Designing a minibinder against an SseB family protein

A protein surface that mixes nonpolar side chains with charged ones poses a problem of compensation. Covering the nonpolar groups is favorable, but each polar group stripped of water along the way needs a new partner. The target here, an SseB family protein from Ectobacillus, presented such a surface to a 94-residue minibinder. No binding was measured, and every structure and outcome below is a prediction.

Target sequence, possibly a single domain of the protein: MADITISSQVEAMLLLAKNDPNKRKLFYQAFLESFVYVAGTLEEEEGARQGTMTLKYFQGDGRWILPIFTKLEYLAQAIVEDMPVISVRVKELFEQVDPEATVVLNVGTELDKTFSPEEVQDLVSGEIFKKY

Starting binder: DVDLADLSPAELLLYLQRQQAAAASSNPVYLVIDLSGMKADDSGEYEGTLNITVVDAKGKVLKKKKLKKFKIKITPKKPPPETYTFTFTFKKKK

Structure prediction before any mutation:
């Protein structure tokens, strides 16, 4: 049995939700307000104190994947390519994710979760909270 | 003390790319672009204080810079089709 190191409220809620479907909504609520690490780039706009961030998608298993992480250590273990990292609130990130992409949280760890494009959409719209 | 305070965000990204290439075999460092000090509007544009930190793989902050009154738009565009393929590492089951 592997020991799981929990370093945040959202990680604790995820583990609970994996073991108890009745905790799923509590996880979603905490998760949407939390911050995650995601690979991406920043392009500064000329002389204007502003820029555009582009999310870095990866191709895996025949689909586009956006890997996201609750802590930088997990990102460092999963993504070996040299690239910048963005720390962003989940609610705002999910509003910007390509509608065809699959989001994978904490890939390669015991605290993982895959969000289908439909699940991402339901979280953005709030529909997921209407299902008791 | 050498500080990254005078570099633009684009120059910081180039600096980090050079540092990670030089350190690829030993101690990777990451440029973290932290949006927690910013507020997003309904169009997905952020405004506020952009925190930029250079951290090691354990999360230790090595350098930091704050950019006040900075605006950022996150684009949803997919990368070009030739983008990198990564092998995700899974822990071995007992």
């Amino acid at each position: 049995m592997a020991d799981i190191t929990i370093s945040s409220q959202v990680e604790a809620m995820l583990l609970l939700a994996k073991n108890d479907p009745n905790k799923r909504k509590l996880f979603y609520q905490a998760f949407l307000e939390s911050f995650v690490y995601v690979a991406g780039t920043l392009e500064e706009e000329e002389g204007a104190r502003q820029g555009t961030m582009t999310l870095k998608y990866f191709q895996g298993d025949g689909r586009w994947i956006l890997p996201i992480f609750t802590k930088l250590e997990y990102l460092a273990q999963a993504i070996v390519e040299d690239m910048p990292v963005i720390s962003v609130r989940v609610k705002e990130l999910f509003e910007q994710v390509d509608p065809e992409a699959t989001v994978v949280l904490n890939v390669g760890t015991e605290l993982d979760k895959t969000f289908s494009p439909e699940e991402v959409q339901d979280l953005v719209s709030g529909e997921i909270f209407k299902k008791y | 003390d050498v500080d990254l305070a005078d570099l633009s965000p684009a120059e910081l990204l180039l600096y980090l790319q050079r540092q990670q290439a030089a350190a690829a075999s030993s101690n990777p460092v990451y440029l973290v672009i932290d949006l927690s000090g910013m507020k997003a509007d309904d169009s997905g544009e952020y405004e506020g204080t952009l925190n930029i930190t250079v951290v090691d793989a354990k999360g230790k902050v090595l350098k930091k810079k704050k950019l006040k009154k900075f605006k950022i738009k996150i684009t949803p565009k997919k990368p070009p089709p030739e983008t990198y393929t990564f092998t995700f590492t899974f822990k071995k089951k007992k």

Each round applied one or more swaps to the baseline, the best binder found up to that point.

Round 1. Against the starting design, the variant with L13Y, Y30N and D56E roughly tied on predicted affinity. The swaps lay in helix 1, strand 1 and strand 4 of the binder, respectively. Neither design could be placed reliably on the target, so there were no contacts to compare, and the baseline stood.

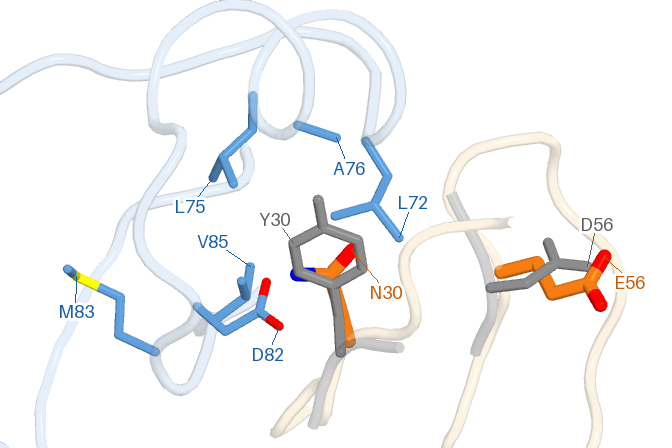
Binder swaps Y30N and D56E are shown with target L72, L75, A76, M83 and V85, with old side chains in gray, new ones in orange and target residues in blue. Dashes in these pictures mark polar contacts in a single prediction; the discussion ignores those that don't recur across predictions.

Round 2. Introducing G59K into a binder loop left its computed affinity essentially unchanged. Lysine added a positive charge where there had been no side chain, but the binding geometry remained uncertain, and the swap was set aside.

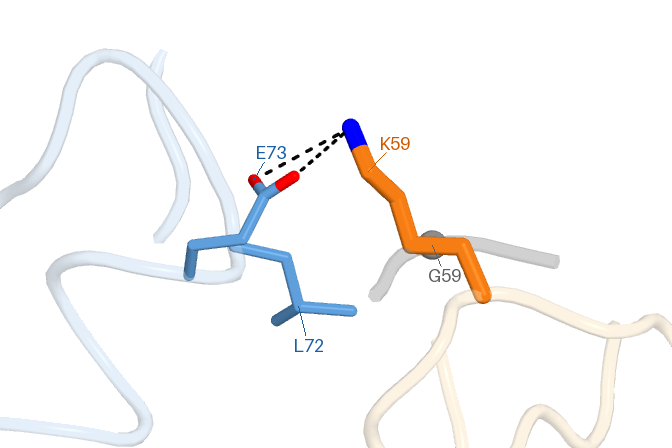
Binder swap G59K is shown with target L72 and E73.

Round 3. With I33V, F70Y and F90V, the binder was expected to bind far more tightly, and this became the baseline. A well-defined complex appeared. In binder strand 1, V33 formed backbone hydrogen bonds with target V85 and S87, as neighboring strands do in a sheet. In strand 6, Y70 lay against target R49 and Q50 and hydrogen-bonded to E44, which a phenylalanine side chain could not do. The loop residue V90 made no lasting contact. The new hydroxyl was a plausible contributor, but no swap was tested alone.

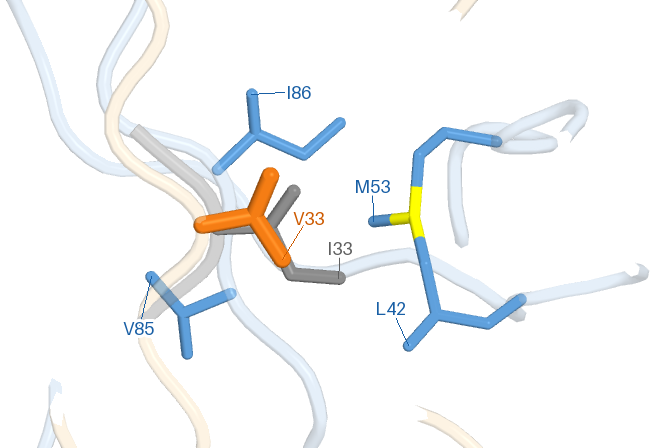
Binder swap I33V is shown with target L42, M53, V85 and I86.

Round 4. When Q20Y was introduced into helix 1, predicted binding held steady. The glutamine had only grazed target D82, and the tyrosine found no consistent partner. Binder Q17 gained a hydrogen bond to target D82 while binder Y84 lost contact with target E81, changes that may have offset each other. The swap was not kept.

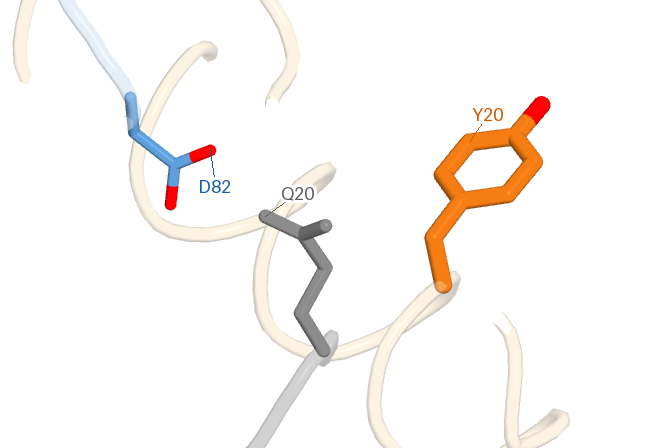
Binder swap Q20Y is shown with target D82.

Round 5. The variant with P28T, V33I and Y84F lost heavily to the baseline on predicted affinity and was discarded. In the binder's loops, P28 had rested against target V80 and E81, and Y84 against target F58 and E81, while V33 had supplied strand pairing. After the swaps, the complex could no longer be modelled with confidence. Losing proline's rigidity or tyrosine's hydroxyl may have mattered, but the effects could not be separated.

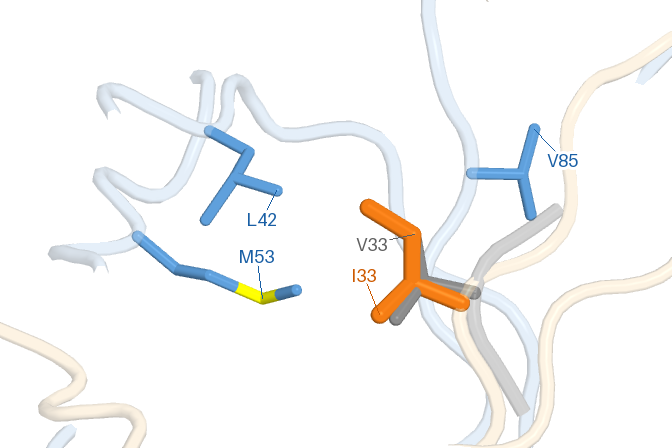
Binder swap V33I is shown with target L42, M53 and V85.

Round 6. Introducing K69Q into a binder loop decreased its predicted affinity. Both side chains made only marginal contact with target R49, so the contacts did not explain the loss. Removing a positive charge may have weakened longer-range attraction to this acidic target. The lysine stayed.

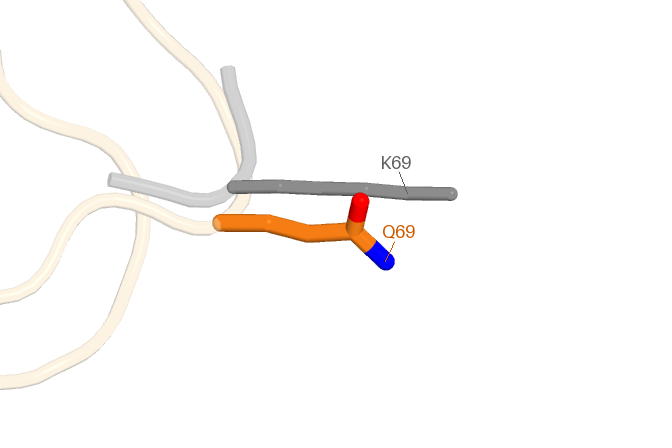
Binder swap K69Q is shown, with no target residue near enough to be drawn.

Round 7. With Q20R, the binder was expected to bind more tightly, and the swap was adopted. Where glutamine had brushed target D82 from helix 1, arginine lay against it and formed a salt bridge. Since tyrosine had brought no benefit here, charge seemed more useful than bulk. Elsewhere, the backbone of binder A10 gained a hydrogen bond to target E44, and binder K78 came against target W64.

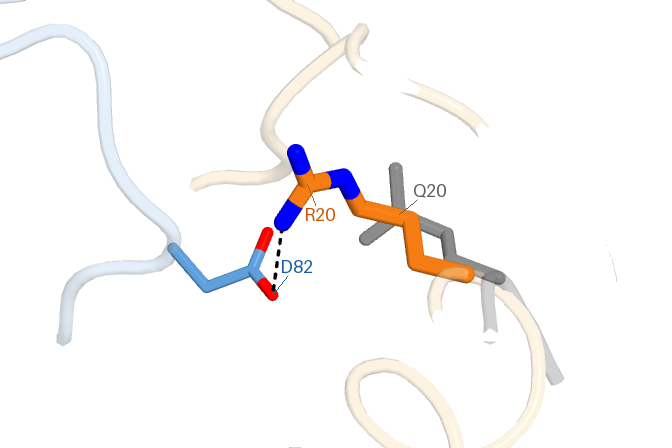
Binder swap Q20R is shown with target D82.

Round 8. When P81I was introduced into a binder loop, modelled binding stayed about level. Proline had contacted target W64, whereas isoleucine did not engage the target steadily. Binder V33 gained contact with target I86 as binder L35 lost it, and binder K73 parted from target T52. The proline contact appeared dispensable, but the baseline was retained.

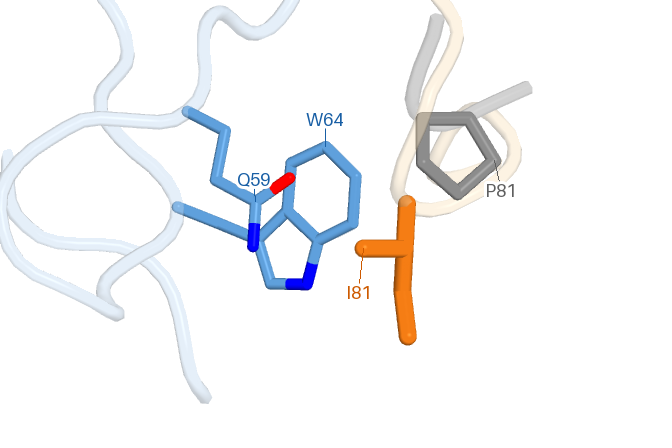
Binder swap P81I is shown with target Q59 and W64.

Round 9. The L67M variant tied with the baseline on computed affinity and was not carried forward. From binder strand 5, leucine and methionine alike only skimmed target R49. Exchanging similar nonpolar side chains at the rim of the interface evidently changed little.

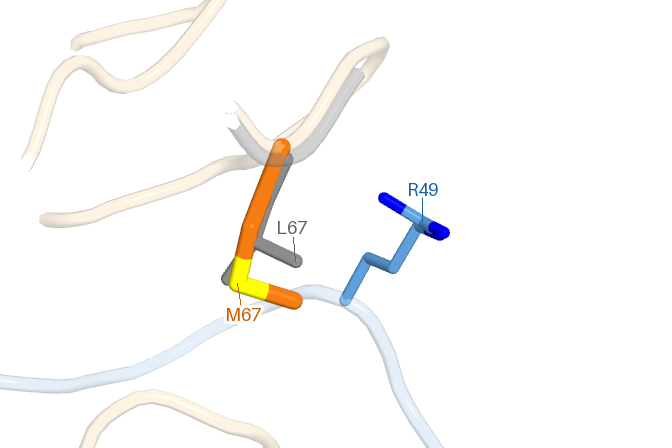
Binder swap L67M is shown with target R49.

Round 10. Introducing V33I and A40L increased the binder's predicted affinity, and both were kept. I33 preserved the backbone bonds to target V85 and S87, while its larger side chain reached target L42 and I86. In strand 2, L40 settled against target E92, which alanine had scarcely reached. Binder I72 also moved its contact from target M53 to G51. Fuller packing probably helped, although either swap could have been responsible. The result suggested that valine at 33 had not been the key to round 3, nor isoleucine the sole cause of the loss in round 5.

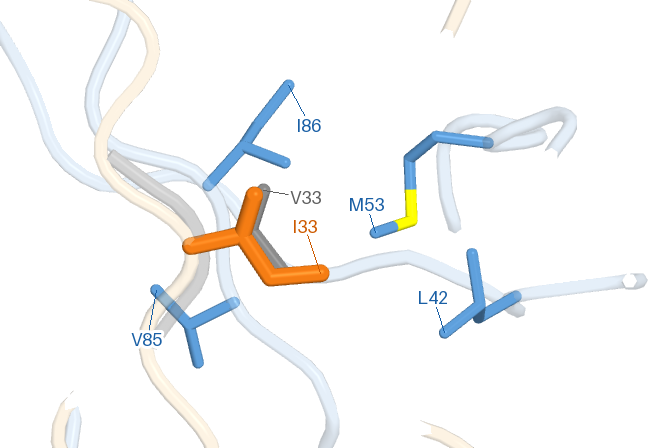
Binder swap V33I is shown with target L42, M53, V85 and I86.

Round 11. With P79F, the binder was expected to bind about as tightly as before. The loop proline had lain against target T54 and Y57, but the larger phenylalanine found no stable contact, and binder K78 lost its salt bridge to target D98. The contacts did not explain why these losses cost so little. Proline was retained.

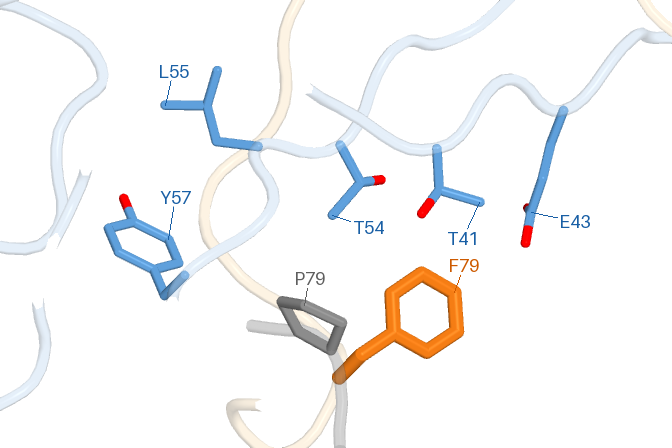
Binder swap P79F is shown with target T41, E43, T54, L55 and Y57.

Round 12. When Q17A was introduced into helix 1, predicted binding improved, giving a new baseline. Alanine still touched target D82, and new contacts formed between binder L13 and target M83 and between binder V29 and target D82. The smaller side chain, which also favors helices, may have allowed a closer fit. Binder Y70 lost its hydrogen bond to target E44, so that bond was apparently not essential.

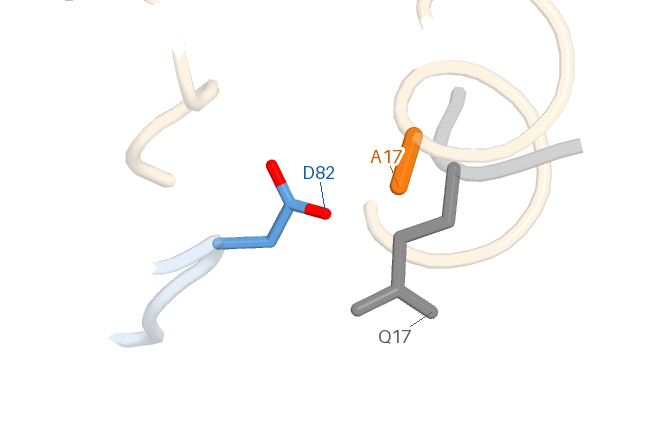
Binder swap Q17A is shown with target D82.

Round 13. The variant with A24G, N27L and G59K, all in loops, beat the baseline on predicted affinity and replaced it. Position 24 remained without a steady contact, L27 lightly touched target D82, and K59 formed a salt bridge with target E73. Binder T75 gained backbone pairing with target L55. In exchange, binder R20 lost its salt bridge to target D82, V29 its packing on the same residue, and Y30 its hydrogen bond to the backbone of target A76. G59K had made no difference in round 2, perhaps because a surface charge helps only once the binder is seated, though its share here was not isolated.

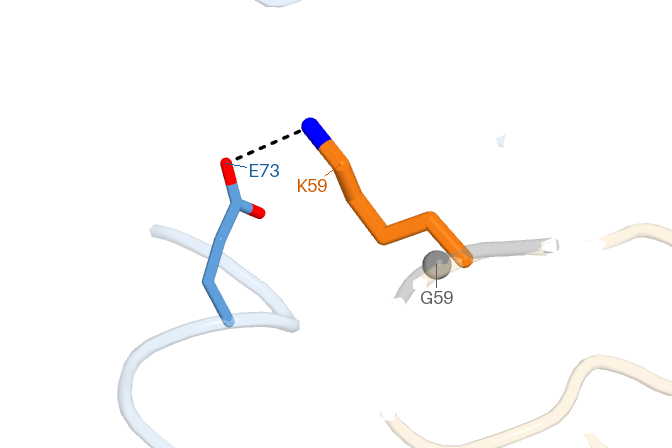
Binder swap G59K is shown with target E73.

Round 14. Introducing Y70K into strand 6 sharply decreased the binder's computed affinity, and the swap was rejected. Lysine formed a salt bridge with target E44 but gave up tyrosine's packing against target R49 and Q50. Binder S8 and A10 lost their hydrogen bonds to E44, while binder P9 and L16 found new contacts elsewhere on the target. The lysine may have competed for a carboxylate that already had partners, while sacrificing the broad face of an aromatic ring.

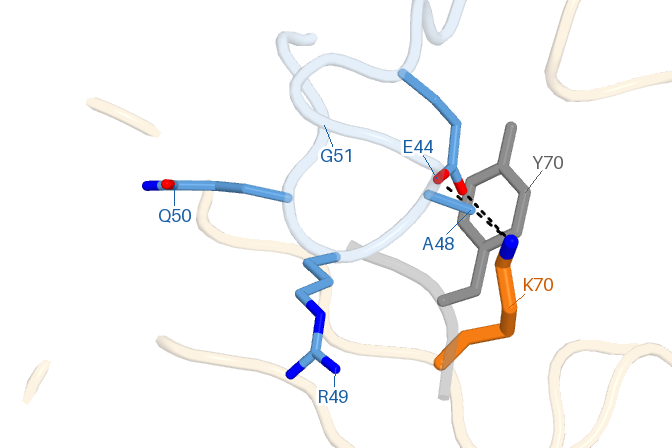
Binder swap Y70K is shown with target E44, R49, Q50 and G51.

Round 15. With Y30E in strand 1, the binder was expected to bind far less tightly. Tyrosine had nestled among target L75, A76, M83 and V85 and hydrogen-bonded to the backbone of I79. Glutamate instead hydrogen-bonded to target Y37 and touched L72. The binder shifted, and its P28 and V29 lost their hold on the target loop from V80 to D82. A carboxylate is costly to bury and probably could not substitute for a ring in this nonpolar patch. The baseline stood.

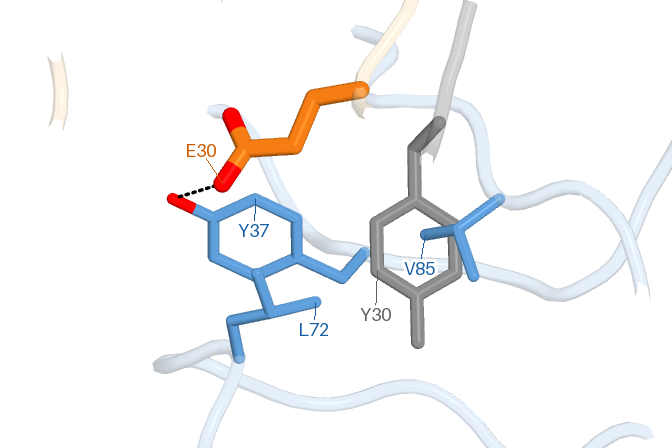
Binder swap Y30E is shown with target Y37, L72 and V85, with the old binder laid onto the new pose.

Round 16. When I74A was introduced into strand 6, predicted binding declined steeply. Isoleucine had fitted against target L55, I86 and Q96, whereas alanine kept only a faint contact with Q96. The binder moved, and its S8 and A10 let go of target E44. A restored salt bridge between binder R20 and target D82 did not compensate. Nonpolar bulk at 74 appeared to anchor the strand, and isoleucine was retained.

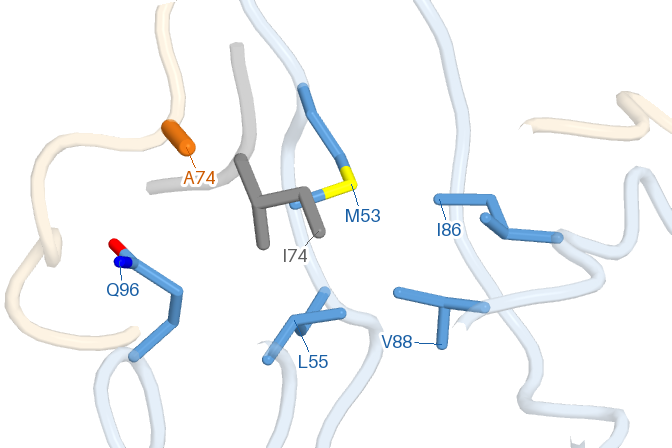
Binder swap I74A is shown with target M53, L55, I86, V88 and Q96.

Round 17. The variant with I72K, F88L and T89K fell far behind the baseline on predicted affinity and was dropped. In strand 6, K72 kept contact with target G51, reached Q50 and formed a salt bridge with E44. In a binder loop, L88 retained little of phenylalanine's contact with target V107, and K89 lost threonine's slight touch there. The binder shifted, again separating its S8 and A10 from target E44. The resemblance to round 14 suggested competition for E44, although the loop swaps could also have been responsible.

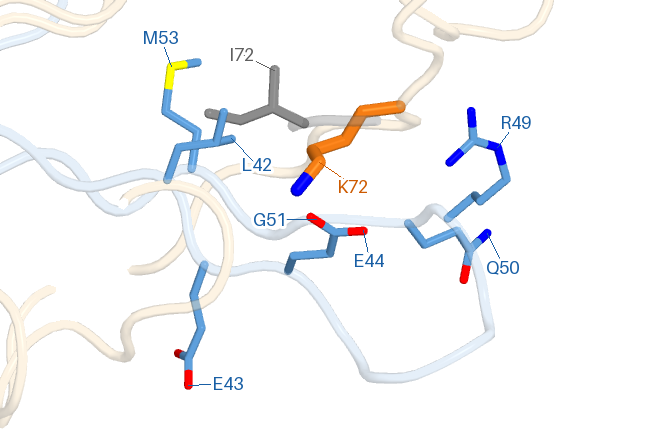
Binder swap I72K is shown with target E44, Q50, G51 and M53.

Round 18. Introducing K78F into a binder loop left its predicted affinity about the same, and the baseline stood. Phenylalanine preserved contact with target W64 and D98 but lost lysine's contact with Y57 and its salt bridges to D98 and E100. Binder E11 also came near the like charge of target E46. Aromatic packing may have compensated, or the salt bridges may have been worth little in competition with water.

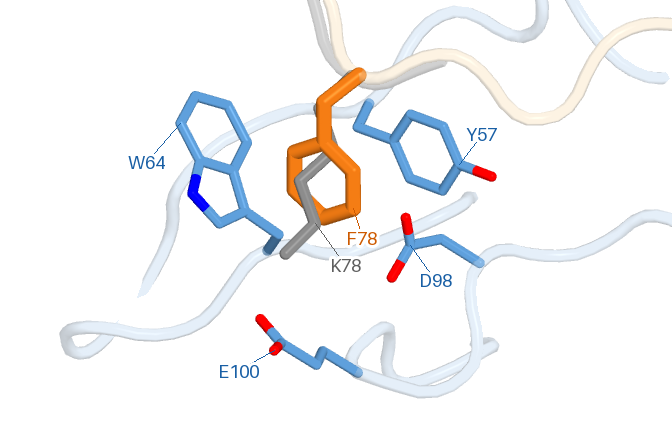
Binder swap K78F is shown with target Y57, W64, D98 and E100.

The best design overall was that of round 13, which had a confidently modelled interface and was predicted to bind far better than the start. It carried Q17A, Q20R, A24G, N27L, A40L, G59K, F70Y and F90V, with position 33 returned to isoleucine.

Final binder: DVDLADLSPAELLLYLARQRAAAGSSLPVYLVIDLSGMKLDDSGEYEGTLNITVVDAKKKVLKKKKLKKYKIKITPKKPPPETYTFTFTVKKKK

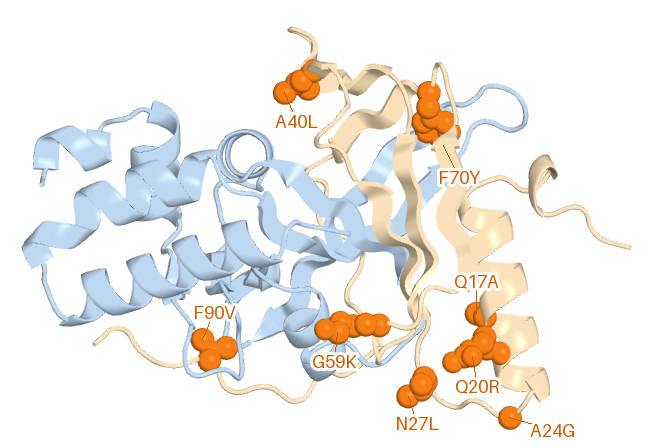
The final complex is shown with the target in pale blue, the binder in pale orange and the side chains that differ from the start as orange spheres.

Taken together, the predictions favored a binder that paired its backbone with two stretches of the target: binder residues 29 to 35 along target M83 to S87, and binder residues 71 to 75 along target R49 to L55. The clearest side-chain preferences lay in or beside these binder segments. They were tyrosine at 30 for the nonpolar patch around target L75 and M83, tyrosine at 70 against target R49 and Q50, and a bulky aliphatic residue at 74 against target L55 and I86. Binder position 33 accepted valine or isoleucine.

Around this core, the predictions favored a small binder residue at 17, lysine at 69 and arginine at 20, although the arginine's salt bridge did not persist. Leucine at 40 and lysine at 59 were supported only in combination with other swaps, while positions 67, 78, 79 and 81 tolerated the replacements tried. The changes to avoid were a carboxylate at 30, a truncated side chain at 74, and lysine at 70 or, less certainly, at 72. In these models, a new salt bridge did not make up for disrupted packing and hydrogen bonds.